# Nanobody variants against a gammaproteobacterial 8-oxo-dGTP diphosphatase

The target is 8-oxo-dGTP diphosphatase from Gammaproteobacteria.

Target sequence: MTKRVHVAVGVIYRQGQFFLTKRLANAHQGGKWEFPGGKVEDNETVHQALHRELQEEIAIDTLAMQPLIEISHDYVDKQVLLEVFLVDQFAGEPTAQEGQQQGWFSADQLSEIDFPKANDAIVAKIIDKGL

Starting nanobody, numbered sequentially along the chain: QVQLVETGGGLVQPGGSLRLSCTASGYDDGFYAMNWVRQAPGKGLEWLSGINSVGDNAYYVDSVKGRFTISRDNAKNTLYLQMNSLQPDDTAVYFCARYGSLGPIGESAYWGQGTQVTVSS

The predicted pose of the binder on its target:
């Protein structure tokens, strides 16, 4: 039985740099950097989910959300749909709220980061748009 | 190619209420912060209120807090300003604007043409 999971992902962009958090060491796949985001719940739109997740995870208020890329990825026990948005206007200073490492990275630096496999397409799209 | 159109202005007596609407048309596949700005006769632009992209955080200049309420319905691409307890000093042309920030007025990609609100006995 294949579960379908819908995830909202935020590409937080400021002045040529992208905000990432690092998965906690005790998590599965710990130590990998990732774009902030989370699961879309049954009672919300993907936009509402992204706004909520970004407030909860990095303490920002979203002022713009532009579609960037949709990614479908199959894992052994589930199918994942990632809806990825460019968030280039926001209020507050992005700050990891769950004890993760955090950082701002240029597009060149993103190319050197070992992301979870589904996120490689996000980096490719960032580079293709010339961000 | 996004167009903003304000409606709902008019003449109202002091203490009265009006509800302004701003409808976006044209192609646009994102959600953006929106603002209400006014210009009184012979004065500069005054930012009044703004709302974030999803509509759950709203901001106001002190002079309108408690009297004006900004809201939006993203399914209809419509921004609202409910104005209560209107006073003669509220007489102005009211604009909706998308300029990528909240607060201080700046040059923006899109402005409406404005709707006149006149408060007079």
């Amino acid at each position: 039985m294949t579960k379908r999971v819908h995830v909202a992902v935020g590409v937080i962009y400021r002045q040529g740099q992208f905000f990432l958090t690092k998965r906690l060491a005790n998590a599965h796949q710990g130590g990998k950097w990732e774009f902030p985001g989370g699961k879309v719940e049954d009672n919300e739109t993907v936009h509402q989910a992204l706004h909520r997740e970004l407030q909860e995870e990095i303490a920002i208020d979203t002022l713009a959300m532009q579609p960037l890329i949709e990614i479908s990825h199959d894992y052994v026990d589930k199918q994942v749909l990632l809806e990825v948005f460019l968030v280039d206007q926001f209020a507050g200073e992005p700050t990891a709220q769950e004890g993760q490492q955090q950082g701002w990275f240029s597009a060149d630096q993103l190319s050197e980061i070992d992301f979870p496999k589904a996120n490689d397409a996000i980096v490719a799209k960032i580079i293709d748009k010339g961000l | 190619q996004v167009q903003l159109v304000e409606t709902g202005g008019g003449l109202v007596q002091p203490g009265g209420s009006l509800r302004l609407s701003c409808t976006a048309s044209g192609y646009d596949d994102g959600f953006y912060a929106m603002n209400w700005v006014r210009q009184a006769p012979g004065k500069g632009l005054e930012w009044l209120s703004g709302i974030n992209s999803v509509g759950d955080n709203a901001y106001y200049v002190d002079s309108v807090k408690g009297r004006f309420t900004i809201s939006r319905d993203n399914a209809k691409n419509t921004l609202y300003l409910q104005m209560n307890s209107l006073q003669p000093d509220d007489t102005a042309v009211y604009f909706c604007a998308r300029y990528g920030s909240l607060g201080p007025i700046g040059e923006s990609a899109y402005w409406g043409q404005g709707t006149q609100v006149t408060v007079s006995s």

Every structure and outcome described here comes from computational prediction and assessment of the interface, not from measurement.

## 1. Phe31→Ile

Phe31, in the nanobody's CDR1, rests against target His47 and shares a backbone hydrogen bond with target Met65. With isoleucine there, predicted binding is much stronger. Ile31 keeps both interactions and also packs against Met65, while nanobody Val54 now reaches His47. The smaller, branched side chain probably fits this spot better. This mutant becomes the parent sequence.

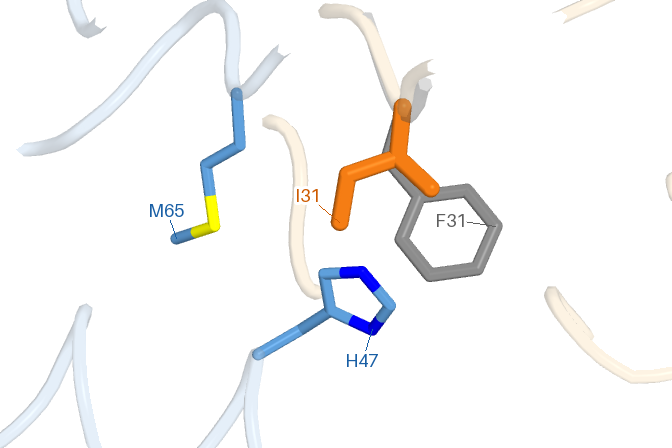
Phe31→Ile, with the old side chain in gray, the new one in orange, and target His47 and Met65 in blue. Only one of the repeated predictions is pictured each time, with dashes for its possible hydrogen bonds; the text goes by what most predictions agree on, which may be fewer bonds.

## 2. Asn52→Leu

Asn52 in CDR2 lies against target Asp61 and hydrogen-bonds to it. The leucine mutant is predicted to bind far more weakly, and it cannot be placed reliably on the target. Leucine is similar in size but has no side-chain donor, so it likely leaves the carboxylate short of a partner.

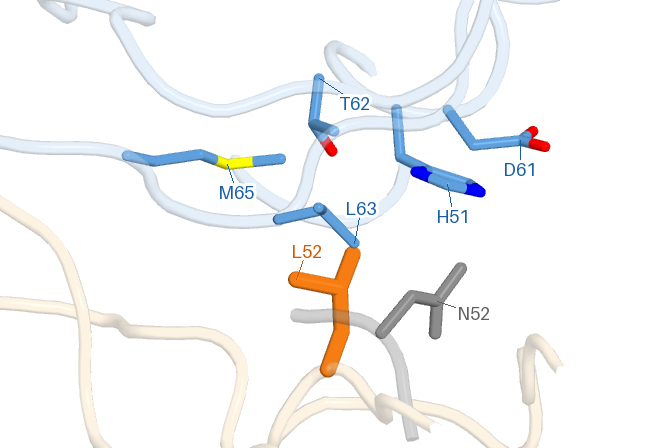
Asn52→Leu beside target His51, Asp61, Thr62, Leu63 and Met65.

## 3. Gly30→Asp

Gly30 in CDR1 only grazes target Met65, Gln66 and Pro67. Aspartate makes predicted binding much weaker. No dependable complex emerges, so contacts cannot explain the loss; the loop may need glycine's flexibility or small size.

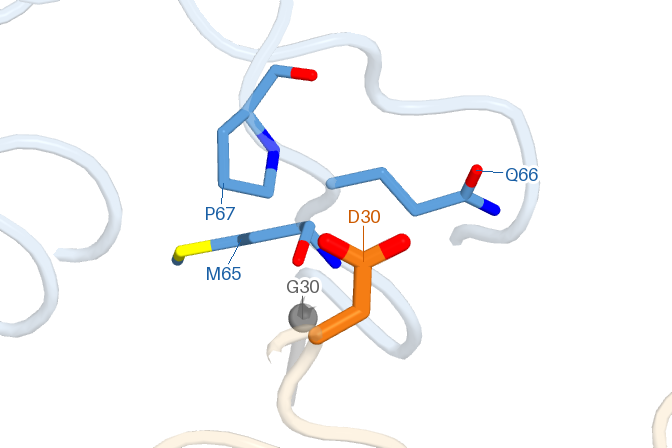
Gly30→Asp, overlaid on the parent pose, near target Met65, Gln66 and Pro67.

## 4. Tyr32→Trp and Ser53→Asp

Tyr32 in CDR1 lies across target Ala64 and Gln66, while Ser53 in CDR2 hydrogen-bonds to target Thr62 and touches Leu63. Predicted binding is far weaker for the double mutant, whose placement is uncertain. Either the larger ring or a partly buried charge could be responsible.

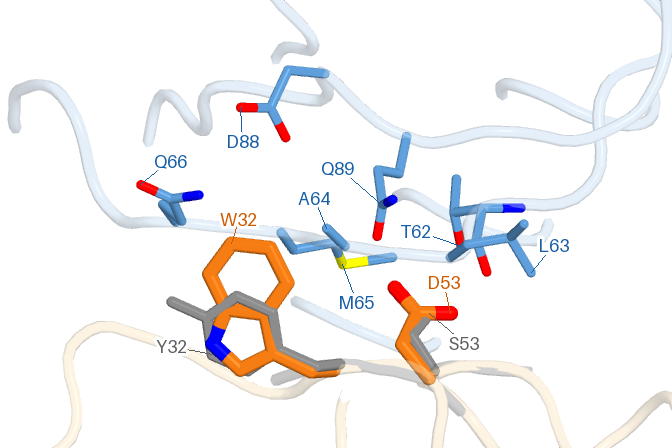
Tyr32→Trp and Ser53→Asp, overlaid on the parent pose, with target Thr62 through Gln66, Asp88 and Gln89.

## 5. Ile31→Tyr

Ile31 contacts target His47 and Met65. With tyrosine, the nanobody is predicted to bind much more weakly and finds no convincing position. Since phenylalanine also trails isoleucine, the site probably accommodates aromatic rings poorly.

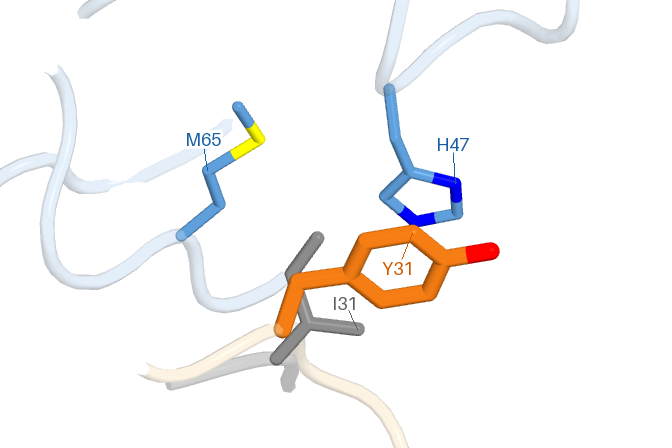
Ile31→Tyr next to target His47 and Met65.

## 6. Asn57→Tyr

Asn57 in CDR2 also touches target Asp61 and hydrogen-bonds to it. The replacement leaves predicted binding much weaker and the complex poorly defined. A long, rigid tyrosine presumably cannot reproduce the short amide's bonding geometry.

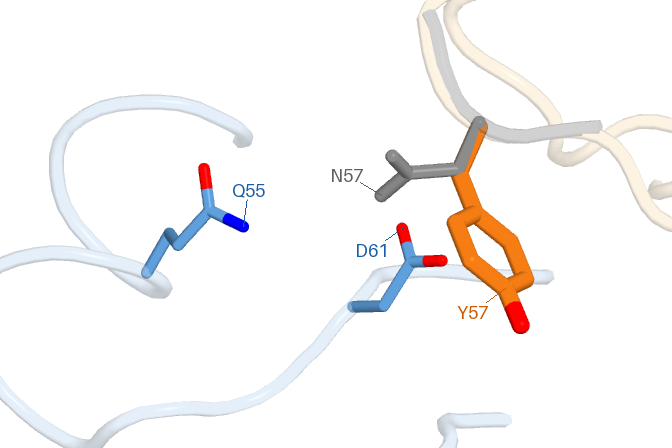
Asn57→Tyr, overlaid on the parent pose, with target Gln55 and Asp61.

## 7. Gly100→Asn

Gly100 in CDR3 makes only glancing contact with target Gln89. Predicted binding is essentially unchanged with asparagine. The new side chain settles against Gln89 but apparently adds little, and the parent sequence keeps glycine.

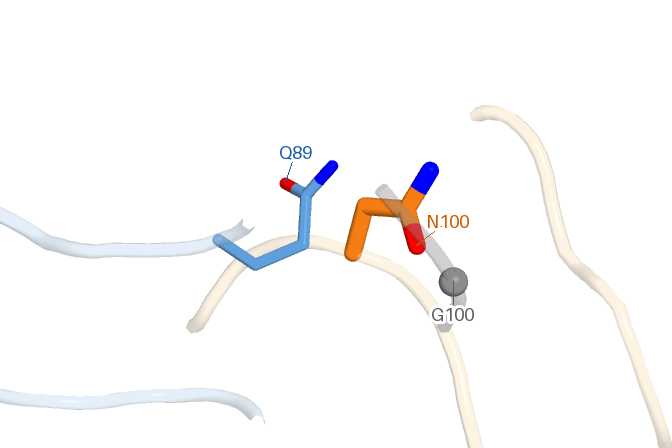
Gly100→Asn beside target Gln89, with the parent overlaid on the mutant's pose.

## 8. Tyr32→Arg and Ala33→Ile

Tyr32 covers target Ala64 and Gln66; its neighbor Ala33 touches target Leu63 and shares a backbone hydrogen bond with it. This mutant is predicted to bind far more weakly. There is no trustworthy arrangement to inspect, but losing the ring or crowding the backbone pairing could each contribute.

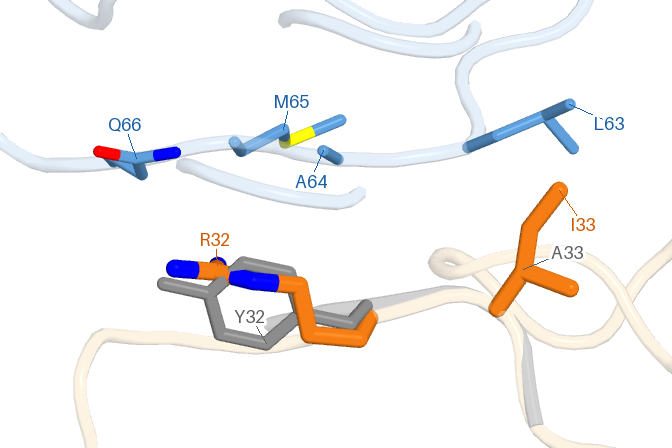
Tyr32→Arg and Ala33→Ile, overlaid on the parent pose, along target Leu63 through Gln66.

## 9. Ile31→Leu and Tyr32→Glu

Ile31 sits against target His47 and Met65, and Tyr32 against target Ala64 and Gln66. Together the replacements give much weaker predicted binding, with no clear docking mode. Exchanging an aromatic face for a carboxylate is the more drastic change, although leucine's different branching may matter too.

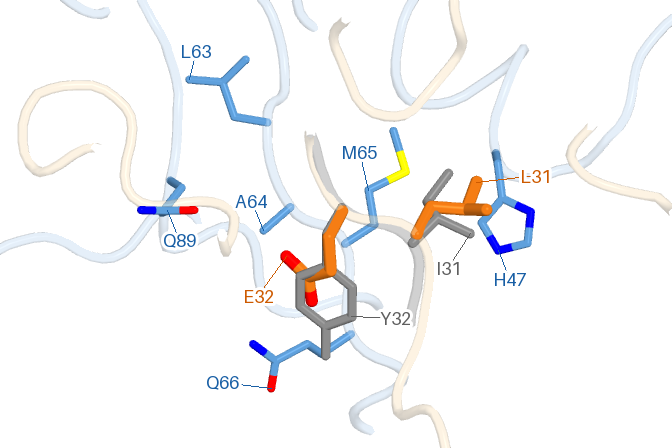
Ile31→Leu and Tyr32→Glu, overlaid on the parent pose, with target His47, Leu63 through Gln66, and Gln89.

## 10. Ser53→Ile

Ser53 hydrogen-bonds to target Thr62 through both backbone and hydroxyl, and touches Leu63. The isoleucine mutant is predicted to bind more tightly. The backbone bond survives, and Ile53 spreads over target Thr62, Leu63, Ala64 and Met65, suggesting that nonpolar packing outweighs the lost hydroxyl bonds.

Elsewhere, nanobody Tyr32 gains a hydrogen bond to target Gln66, Val54 trades target His47 for Gln48, and Asp29 leaves target Pro67. Ile53 joins Ile31 in the parent sequence.

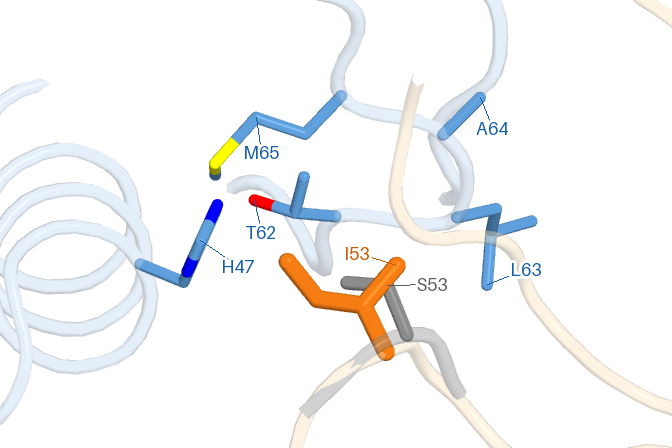
Ser53→Ile with target His47 and Thr62 through Met65.

## 11. Asn57→Tyr and Tyr59→Glu

Both CDR2 residues hydrogen-bond to target Asp61. Predicted binding is much weaker when they are replaced. Neither new side chain holds a consistent contact, nanobody Asn52 also lets go of Asp61, and Ile53 loses its backbone bond to target Thr62. The polar network seems to unravel as a whole. Glu59 may repel Asp61, but Asn57→Tyr was already very costly alone.

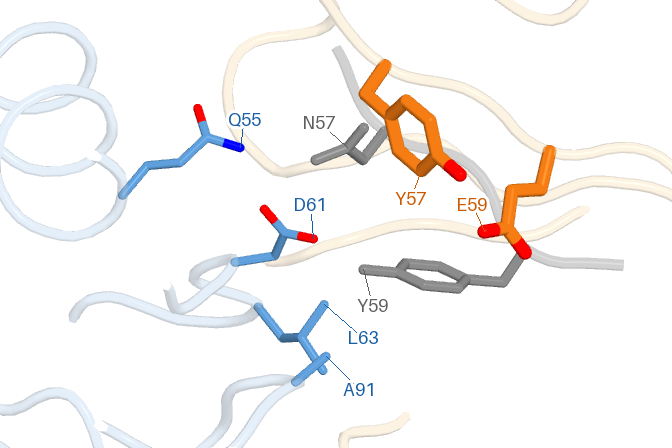
Asn57→Tyr and Tyr59→Glu near target Gln55, Asp61, Leu63 and Ala91.

## 12. Val54→Ser

Val54 in CDR2 leans on Gln48 and His51 of a target helix. With serine, the nanobody is predicted to bind far more weakly, and its position becomes uncertain. A small polar group probably cannot replace valine's nonpolar contact with the helix.

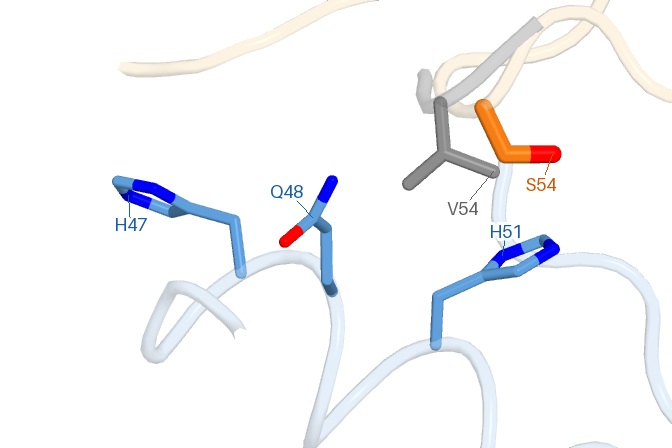
Val54→Ser facing target His47, Gln48 and His51.

## 13. Tyr99→Ala and Ser108→Phe

In CDR3, Tyr99 just brushes target Gln89, and Ser108 has no consistent partner on the target. Predicted binding is stronger for this pair. Neither new residue adds a direct contact, but nanobody Leu102 now meets target Tyr13 and Asp88 and hydrogen-bonds to Asp88 through its backbone. The effect is probably indirect, through the loop's shape, and cannot be assigned to either replacement alone. Both enter the parent sequence.

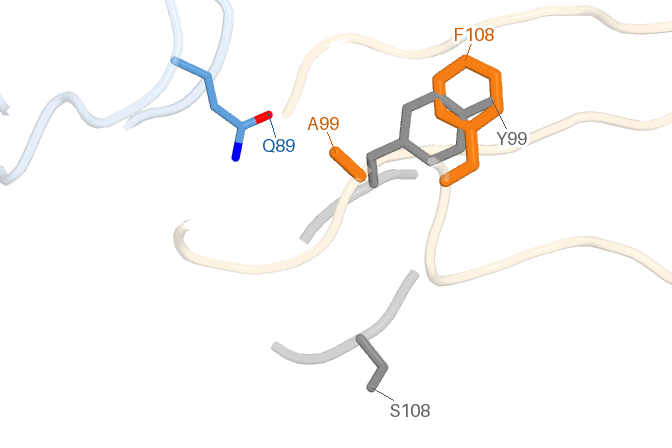
Tyr99→Ala and Ser108→Phe with target Gln89.

## 14. Tyr32→Arg and Ala33→Phe

Tyr32 still rests on target Ala64 and Gln66, and Ala33 pairs with target Leu63. The mutant is predicted to bind much more weakly. Yet Arg32 hydrogen-bonds to target Gln66 and Gln89 and forms a salt bridge with Asp88, while Phe33 keeps the Leu63 interactions. These contacts do not explain the drop, although nanobody Ile53 loses its backbone bond to target Thr62, hinting that added bulk disturbs the fit.

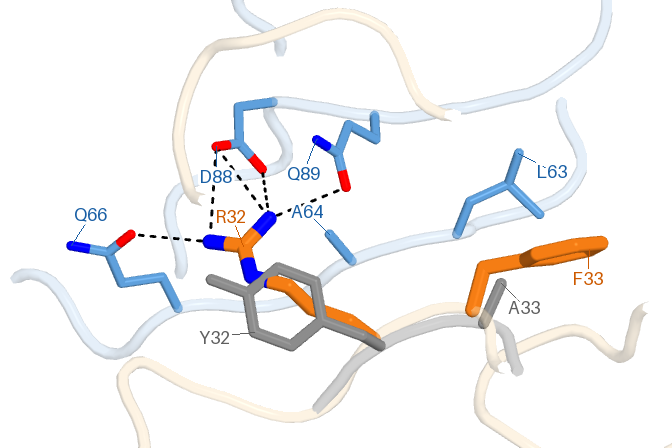
Tyr32→Arg and Ala33→Phe with target Leu63, Ala64, Gln66, Asp88 and Gln89.

## 15. Asn52→Ser

The Asn52 amide hydrogen-bonds to target Asp61. Shortening the residue to serine makes predicted binding far weaker. Ser52 only skims the surface and Ile53 slips off target Ala64, though nanobody Asp56 gains contacts with target His51 and Gln55. Taken with the leucine mutant, this suggests that the position needs both polarity and reach.

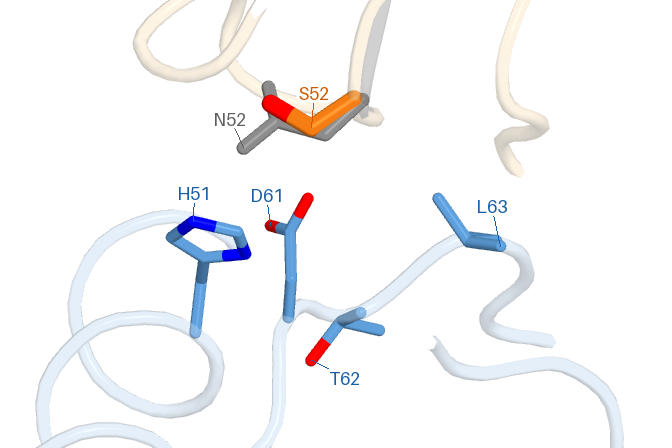
Asn52→Ser beside target His51, Asp61, Thr62 and Leu63.

## 16. Ala33→Gly

Ala33 meets target Leu63 through both packing and a backbone hydrogen bond. With glycine, predicted binding stays about the same. The packing goes but the bond remains, so the methyl group appears dispensable. The parent sequence retains alanine.

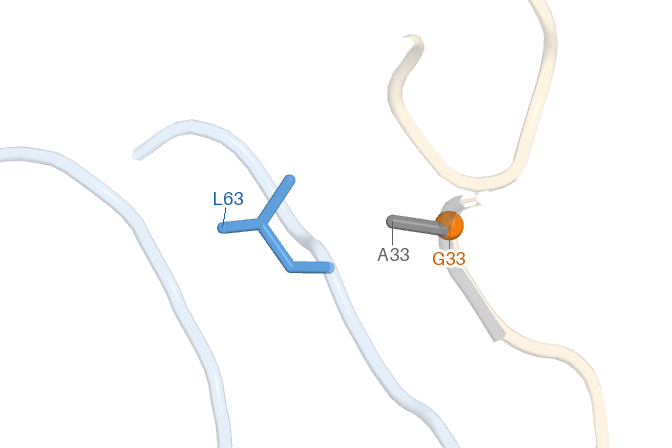
Ala33→Gly next to target Leu63.

## The best design and what the target favors

The best design is mutant 13, carrying Phe31→Ile, Ser53→Ile, Tyr99→Ala and Ser108→Phe. It is predicted to bind much more tightly than the starting nanobody, with a confidently modelled interface.

Final sequence: QVQLVETGGGLVQPGGSLRLSCTASGYDDGIYAMNWVRQAPGKGLEWLSGINIVGDNAYYVDSVKGRFTISRDNAKNTLYLQMNSLQPDDTAVYFCARAGSLGPIGEFAYWGQGTQVTVSS

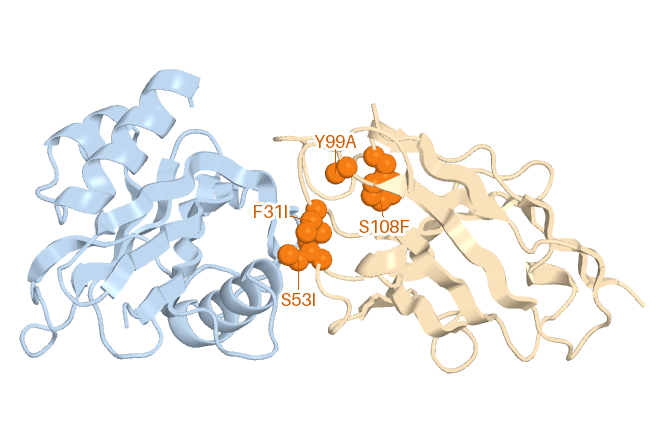
The final complex, with the target in pale blue, the nanobody in pale orange, and side chains that differ from the start as orange spheres.

The predictions favor a binder that follows the target segment from Asp61 to Gln66 closely. Nanobody positions 31, 33 and 53 form backbone hydrogen bonds to target Met65, Leu63 and Thr62, respectively. Branched nonpolar side chains do best around these bonds, with isoleucine at 31 and 53 and valine at 54 against the helix. Position 33 accepts alanine or glycine, and Tyr32 is best retained, though it was never replaced alone.

Target Asp61 is best served by the hydrogen-bond donors Asn52, Asn57 and Tyr59. In CDR3, the favored arrangement brings Leu102 against target Tyr13, Asp88 and Leu131, with Gly100, Ser101 and Ile105 adding support.

The predictions argue against aromatic rings at 31, aspartate at 30, serine at 54, and giving up either asparagine at 52 or 57. They also disfavor arginine at 32 combined with a bulky residue at 33, even when that brings a new salt bridge.